# Fitting a nanobody to an Acinetobacter MmcQ/YjbR family protein

How does a binder cover a surface that is partly greasy and partly charged? The target, an MmcQ/YjbR family DNA-binding protein from Acinetobacter, offers a largely helical site where methionine, leucine and isoleucine lie among acids, amides and lysine. Burying nonpolar groups is favorable, but polar groups stripped of water need new partners.

Target sequence: MNGQQITETAEAAAMHLMGAECSQPFGPGVDVYKAFEKVFLLCSQHQDRQIVTLKCAPENSIMLRDIYPSIKPGYHMNKKHWISIYPGDEIHADLVKNLVEDSYDLILKTIPKKKKISSG

Starting nanobody (VHH): EVQLVESGGGLVQPGGSLRLSCAASGGISRLSIMGWFRQAPGKEREFVAAILWANDRTAYADSVKGRFTISADNSKNTAYLQMNSLKPEDTAVYYCAKESRRGPPDWGQGTLVTVSS

Modelled complex:
Amino acid sequence: MNGQQITETAEAAAMHLMGAECSQPFGPGVDVYKAFEKVFLLCSQHQDRQIVTLKCAPENSIMLRDIYPSIKPGYHMNKKHWISIYPGDEIHADLVKNLVEDSYDLILKTIPKKKKISSG
Amino acid sequence: EVQLVESGGGLVQPGGSLRLSCAASGGISRLSIMGWFRQAPGKEREFVAAILWANDRTAYADSVKGRFTISADNSKNTAYLQMNSLKPEDTAVYYCAKESRRGPPDWGQGTLVTVSS
Repeated sequence: MNGQQITETAEAAAMHLMGAECSQPFGPGVDVYKAFEKVFLLCSQHQDRQIVTLKCAPENSIMLRDIYPSIKPGYHMNKKHWISIYPGDEIHADLVKNLVEDSYDLILKTIPKKKKISSG
Repeated sequence: EVQLVESGGGLVQPGGSLRLSCAASGGISRLSIMGWFRQAPGKEREFVAAILWANDRTAYADSVKGRFTISADNSKNTAYLQMNSLKPEDTAVYYCAKESRRGPPDWGQGTLVTVSS
């Protein structure tokens, strides 16, 4: 997938998630997706490549980054808990969608039950 | 939760070989990643090898490249670690791991590998 395809897939997946909101707190060119005041997706650029940055469990991150050459430690994020998806032929839509959903679920686990209005 | 059961550990001389197995109770998909980690006494758990279930894409830690081979048998829901040219430094408890959707990995109970003359 190229960077545009990765970004469009990630944004489409994020738009189906309850409470997801997009903003640009760093100005143009970086879209930040939050749910319940927590970031789970960033859509940005690195060296003129469109990338997406996602939260990931540390040992899952190790396995993903070693298996997928285009998955790297999170750009401008904590390198232990975040990954970035770069353009690459081994990257496909189901992988991107799953990683967005997994990032969202990780941030949901940090939220008190009383704040969750719907399942998701 | 997937149950992972490791087997094949034991005592082996330096330069010897062992084959570890990791049988999964289900929950393996085409996008699943199976891996091996190891923990020596007094050390943190470290990555050894991983395989993408559907297409046999593999990755290895530098310390084991050329000596260890990860493989999978989809019909048996089993991953294997062939360990050749074993060194005393390979002595550890070896853990099978499955990359998990929506959480930390699923872990097996571990199998002890001792490389000693």

Numbering runs sequentially along each chain, without an antibody scheme. Every structure here, and every gain, loss or tie, is computed rather than measured. Each step modifies the reference, meaning the best design so far.

## Step 1: Leu52Phe

Q: How does binding shift, if at all, with Leu52Phe?

A: It is predicted to shift sharply downward. Leu52, in the binder's CDR2, rests against target Ile67 and Tyr68. With phenylalanine, no reliable complex emerges, perhaps because a rigid ring fits poorly where a branched side chain sits.

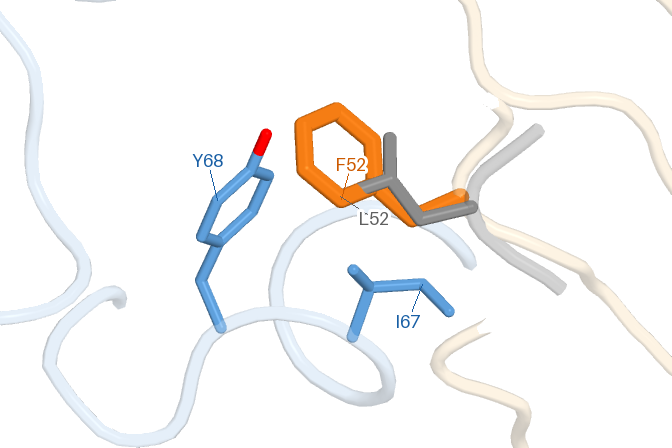
Leu52Phe beside target Ile67 and Tyr68, with the old side chain gray, the new one orange and target residues blue. Each close-up shows one of several predicted models, with close polar atoms joined by dashes; the text counts only contacts that most of the models share.

## Step 2: Ile33Leu

Q: True or false: Ile33Leu would impair recognition of the target?

A: True, and the predicted loss is large. Ile33 in CDR1 lies against target Met63, Leu64 and Ile67, whereas the variant cannot be placed with confidence. The two side chains are isomers, so shape seems to matter beyond hydrophobicity.

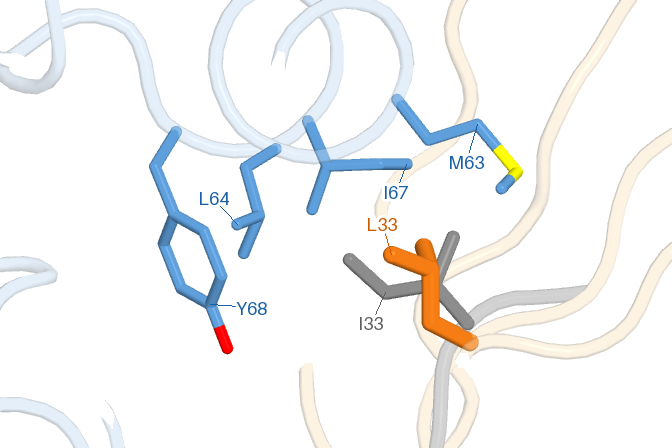
Ile33Leu overlaid on the earlier pose, with target Met63, Leu64, Ile67 and Tyr68.

## Step 3: Ile51Trp

Q: Suppose Ile51Trp is introduced. What happens to binding?

A: It is expected to weaken greatly. Ile51 in CDR2 only grazes target Ile67, yet tryptophan leaves the binding arrangement uncertain. So slight a contact does not explain the result; the bulky ring may disturb the binder itself.

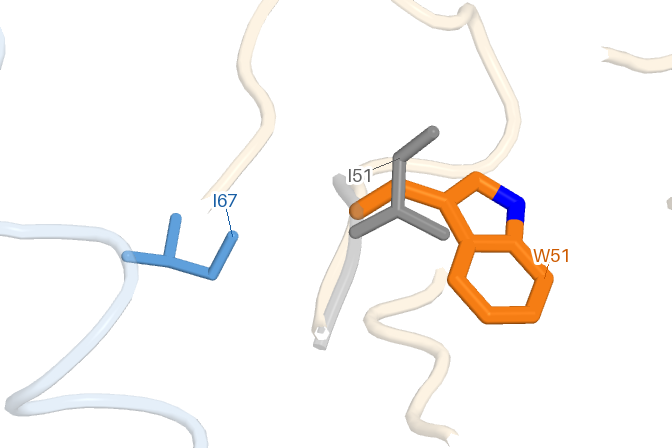
Ile51Trp beside target Ile67.

## Step 4: Ala50Gly+Ser100Arg

Q: Which direction does binding move with Ala50Gly+Ser100Arg?

A: Steeply downward, in the prediction. Ala50 in CDR2 touches target Ile67, and Ser100 in CDR3 makes a backbone hydrogen bond to target Asn60. The variant has no dependable placement. Lost packing or added bulk could be responsible, and the pair does not separate them.

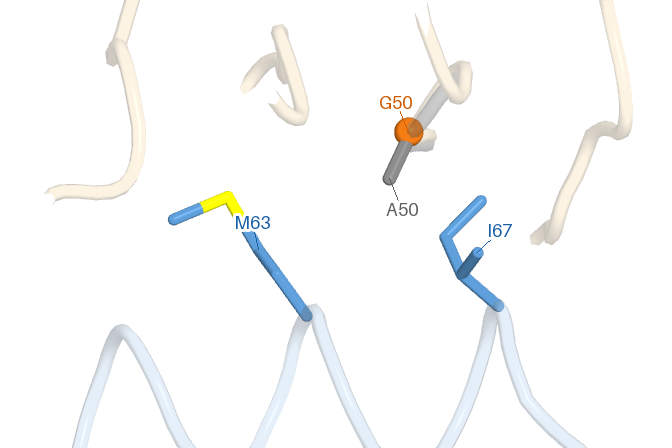
Ala50Gly overlaid on the earlier pose, with target Met63 and Ile67.

## Step 5: Asp56Ser

Q: Does Asp56Ser make a stronger or weaker binder?

A: Stronger, as computed, and it becomes the reference. Neither residue at this CDR2 position holds a lasting contact with the target, though binder Ala50 gains packing against target Met63. Removing a negative charge may help against an acidic site, but direct contacts do not settle the cause.

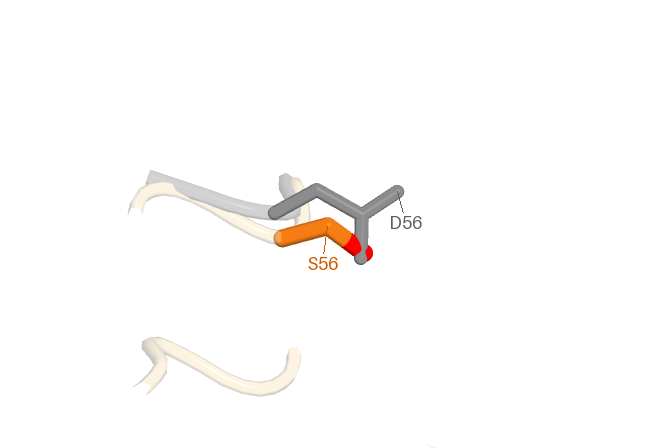
Asp56Ser, with no target residue near enough to draw.

## Step 6: Leu52Phe

Q: With Ser56 now in the binder, how does Leu52Phe shift binding?

A: Far downward again, by prediction. Leucine's fit against target Ile67 and Tyr68 gives way to an uncertain complex. The same result in both backgrounds suggests a local preference for leucine.

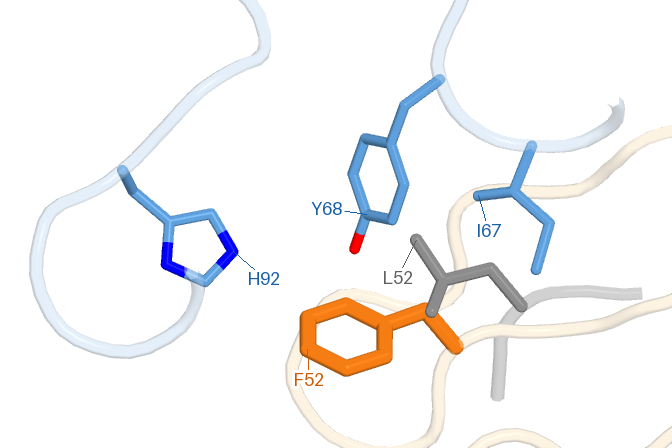
Leu52Phe with target Ile67, Tyr68 and His92.

## Step 7: Arg101Pro

Q: True or false: Arg101Pro would improve recognition?

A: False; modelled recognition declines. Arg101 in CDR3 packs against target Asn98 and Asp102, hydrogen-bonds to that asparagine, and forms salt bridges with target Glu101 and Asp102. Proline merely brushes target Asp102 and Asp105, and binder Arg102 loses its backbone hydrogen bond to target Asp102. Proline apparently offers little in exchange.

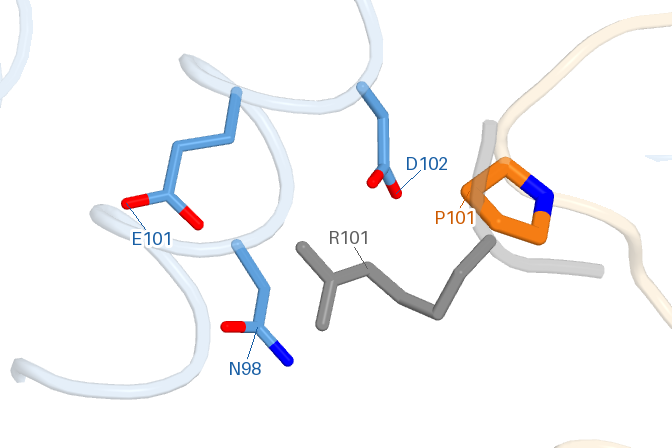
Arg101Pro with target Asn98, Glu101 and Asp102.

## Step 8: Ser100Asn

Q: Suppose the binder carries Ser100Asn. What happens?

A: Predicted binding weakens severely. Binder Ser100 bonds to target Asn60 through the backbone, and with asparagine no convincing complex forms. This part of CDR3 may lack room for a larger side chain.

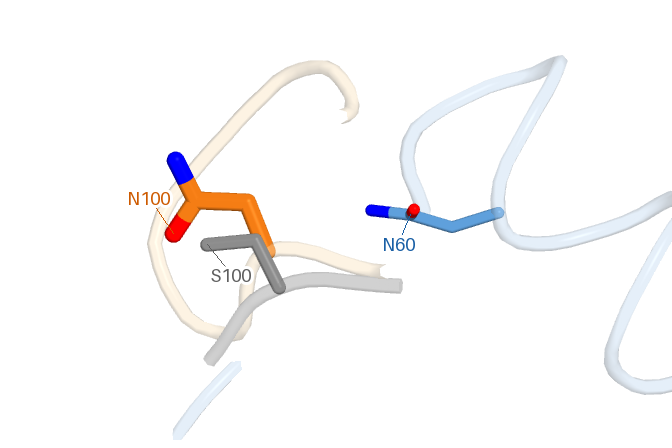
Ser100Asn beside target Asn60.

## Step 9: Ala50Trp

Q: Which way does binding move with Ala50Trp?

A: Far downward, as modelled. The methyl group of binder Ala50 already meets target Met63 and Ile67. An indole probably overfills that space, which would explain why the variant finds no reliable seat.

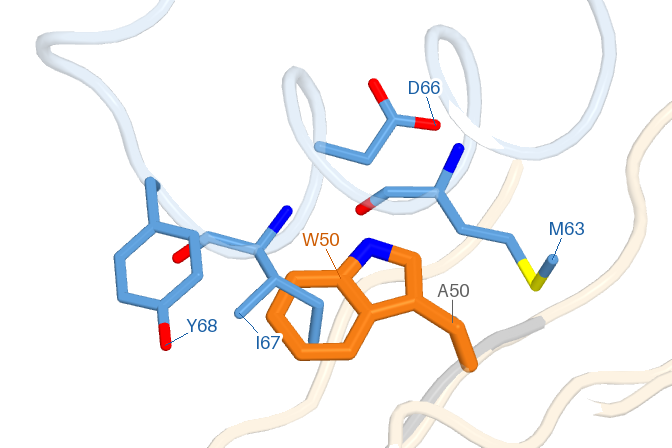
Ala50Trp overlaid on the earlier pose, with target Met63, Asp66, Ile67 and Tyr68.

## Step 10: Ser100Gly

Q: Is the binder stronger or weaker after Ser100Gly?

A: It is predicted to be stronger, so Gly100 joins Ser56 in the reference. The backbone hydrogen bond to target Asn60 survives. Binder Glu99 gains contact with target Leu64, while binder Ala50 loses target Met63. Glycine's small size and conformational freedom may let CDR3 settle more comfortably, consistent with asparagine's poor showing.

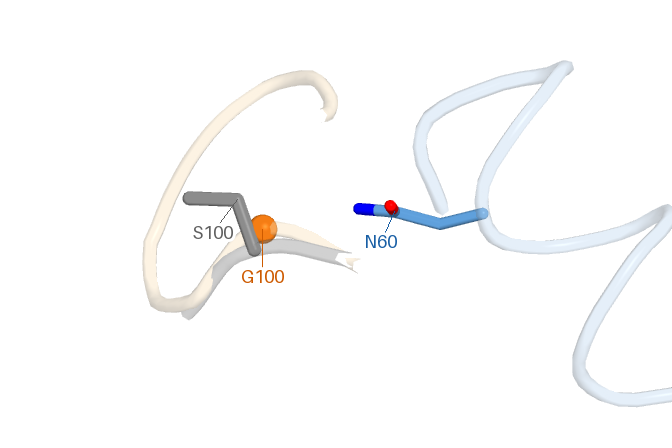
Ser100Gly beside target Asn60.

## Step 11: Arg57Phe

Q: How, if at all, does Arg57Phe shift binding?

A: Computed binding shifts downward. Arg57 in CDR2 leans on target Ile67, which phenylalanine scarcely reaches. Arginine's long, flexible chain can supply nonpolar packing, and here it seems better placed than a ring.

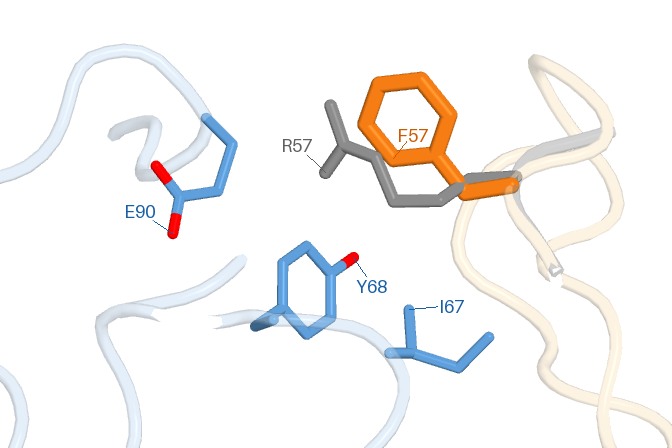
Arg57Phe with target Ile67, Tyr68 and Glu90.

## Step 12: Gly35Glu

Q: True or false: Gly35Glu would impair recognition?

A: True; predicted recognition suffers badly. Gly35 in CDR1 lies just within reach of target Met63, and the variant yields no trustworthy complex. Glutamate likely forces bulk and charge into a tight, nonpolar space.

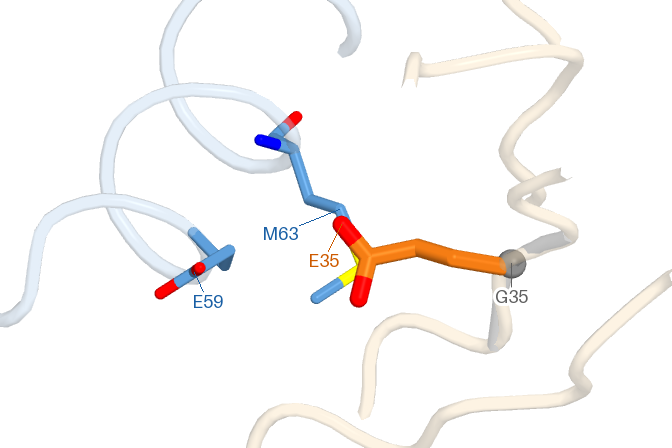
Gly35Glu overlaid on the earlier pose, with target Glu59 and Met63.

## Step 13: Glu99Asp+Pro105Thr

Q: Suppose Glu99Asp+Pro105Thr is introduced. What becomes of binding?

A: It is expected to fall sharply. In CDR3, Glu99 contacts target Asn60 and Leu64, while Pro105 covers target Glu59, Asn60 and Met63. The variant's placement is unresolved. Shorter reach, a loosened loop or both could account for this.

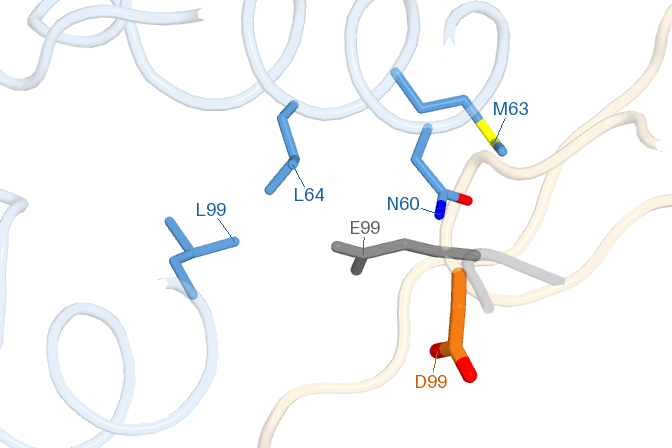
Glu99Asp overlaid on the earlier pose, with target Asn60, Met63, Leu64 and Leu99.

## Step 14: Pro105Arg

Q: Which direction does Pro105Arg take binding?

A: Strongly downward, by computation. Arginine might in principle pair with target Glu59, but no credible complex results. The binder's compact proline probably matters for its fit against target Glu59, Asn60 and Met63, or for holding CDR3 in shape.

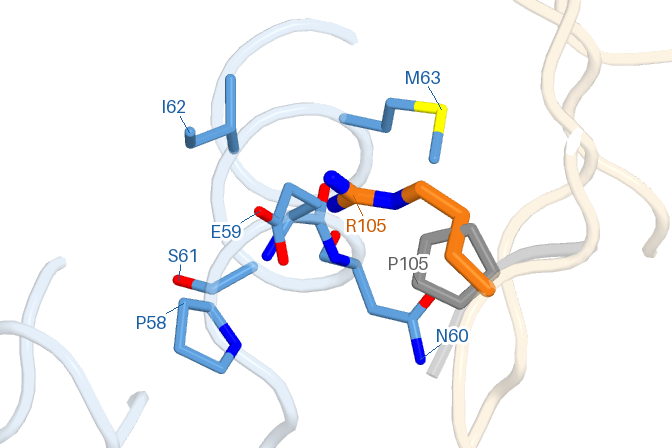
Pro105Arg overlaid on the earlier pose, with target residues Pro58 through Met63.

## Step 15: Arg101Tyr

Q: Would you call the Arg101Tyr variant stronger or weaker?

A: Neither; predicted binding is comparable, and the reference keeps arginine. Tyrosine retains contact with target Asn98 but trades the packing and salt bridge at target Asp102 for packing against target Leu95 and Leu99.

Elsewhere, binder Phe47 and Ala50 gain target Met63 as binder Pro105 loses it. Binder Glu99 leaves target Leu64 and hydrogen-bonds to target Asn60, which loses its bond with binder Gly100. These changes appear to cancel.

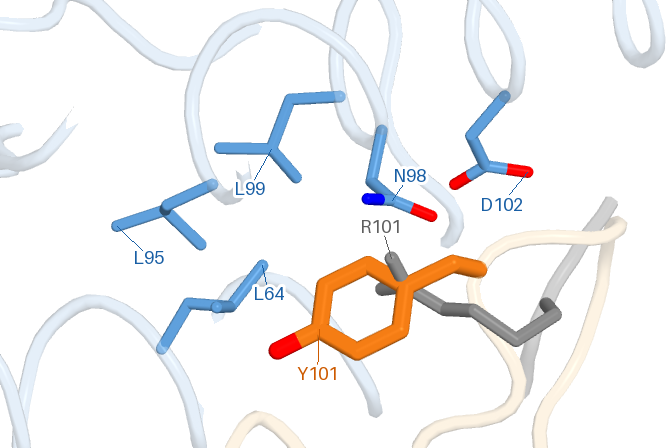
Arg101Tyr with target Leu64, Leu95, Asn98, Leu99 and Asp102.

## Step 16: Leu52Lys+Gly100Arg

Q: How does binding shift with Leu52Lys+Gly100Arg?

A: The prediction shifts far downward. In the reference, Leu52 meets target Ile67 and Tyr68, and Gly100 bonds to target Asn60; the variant has no well-defined placement. Charge on a nonpolar patch and crowding in CDR3 are both plausible causes, but neither is isolated.

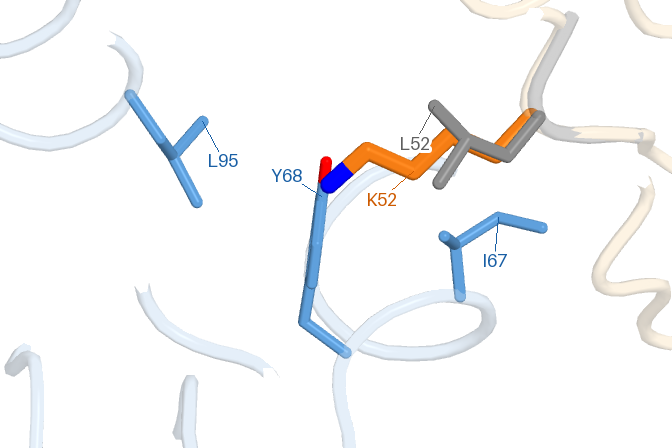
Leu52Lys overlaid on the earlier pose, with target Ile67, Tyr68 and Leu95.

## Step 17: Ile51Tyr+Pro104Tyr

Q: True or false: Ile51Tyr+Pro104Tyr would improve recognition?

A: False; recognition is predicted to worsen. Binder Tyr51, like isoleucine, only skims target Ile67. In CDR3, Pro104 lightly touches target Ala57 and Asn60, whereas Tyr104 lies against target Leu106 and Lys109.

However, binder Gly100 loses its backbone bond to target Asn60, binder Arg102 its salt bridge with target Glu101, and binder Pro105 its contact with target Glu59. The new packing may come at the loop's expense, though either replacement could contribute.

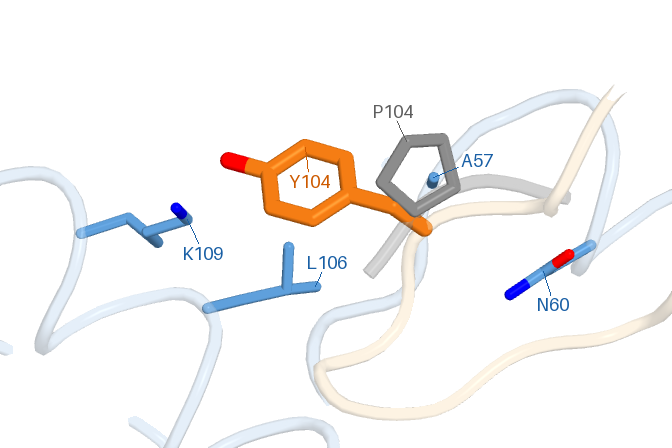
Pro104Tyr with target Ala57, Asn60, Leu106 and Lys109.

## Step 18: Glu99Arg+Pro104Ser

Q: Suppose Glu99Arg+Pro104Ser is introduced. What happens to binding?

A: It is expected to improve, and both replacements enter the reference. Binder Arg99 keeps glutamate's packing against target Asn60 and Leu64, adding a hydrogen bond to target Asn98 and a salt bridge with target Asp102. Binder Ser104 exchanges proline's faint contacts for a hydrogen bond to target Lys109.

Binder Leu31 also gains target Leu95 and Asn98, and framework Arg45 pairs with target Glu59. Binder Gly100 loses its bond to target Asn60, and binder Arg101 and Arg102 lose salt bridges with target Asp102 and Glu101, respectively. Charge reversal plausibly suits this acidic neighborhood, but the gain belongs to the pair.

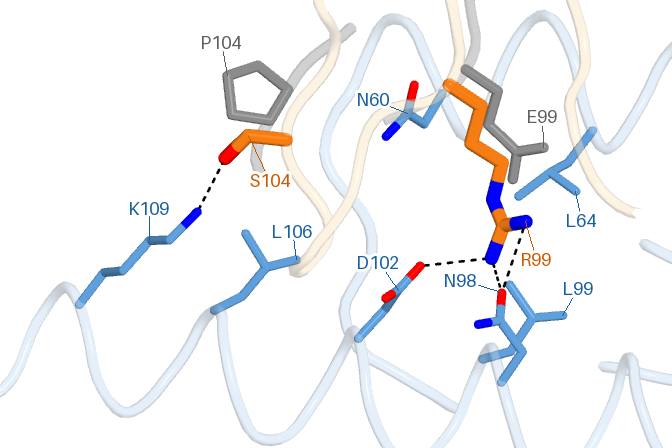
Glu99Arg+Pro104Ser with target residues including Asn60, Leu64, Asn98, Asp102 and Lys109.

## What this target wants

The best design carries Asp56Ser+Glu99Arg+Ser100Gly+Pro104Ser. It is predicted to bind far better than the start, with a confidently modelled interface.

Final sequence: EVQLVESGGGLVQPGGSLRLSCAASGGISRLSIMGWFRQAPGKEREFVAAILWANSRTAYADSVKGRFTISADNSKNTAYLQMNSLKPEDTAVYYCAKRGRRGSPDWGQGTLVTVSS

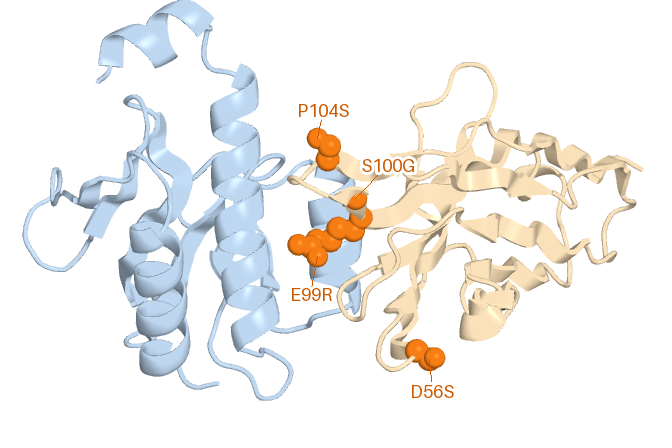
The final complex, with the target pale blue, the binder pale orange and side chains that differ from the start as orange spheres.

The predictions favor a closely fitted nonpolar center, with binder Ile33, a small Ala50 and Leu52 covering target Met63, Leu64, Ile67 and Tyr68. Framework Phe37, Phe47 and Trp107 extend the packing, though they remain untested, and binder Arg57 serves better than phenylalanine beside target Ile67.

In CDR3, they favor glycine at 100, proline at 105, and Arg99 together with Ser104, which supply partners for target Asn98, Asp102 and Lys109. Binder position 101 accepts arginine or tyrosine, at least alongside Glu99. Away from direct contact, serine is preferred to aspartate at binder position 56.

They disfavor added bulk at binder positions 35, 50 and 100, leucine at 33, tryptophan at 51, phenylalanine at 52, proline at 101 and arginine at 105. Overall, they favor preserving the shape of the nonpolar center while tuning charge and loop flexibility around it.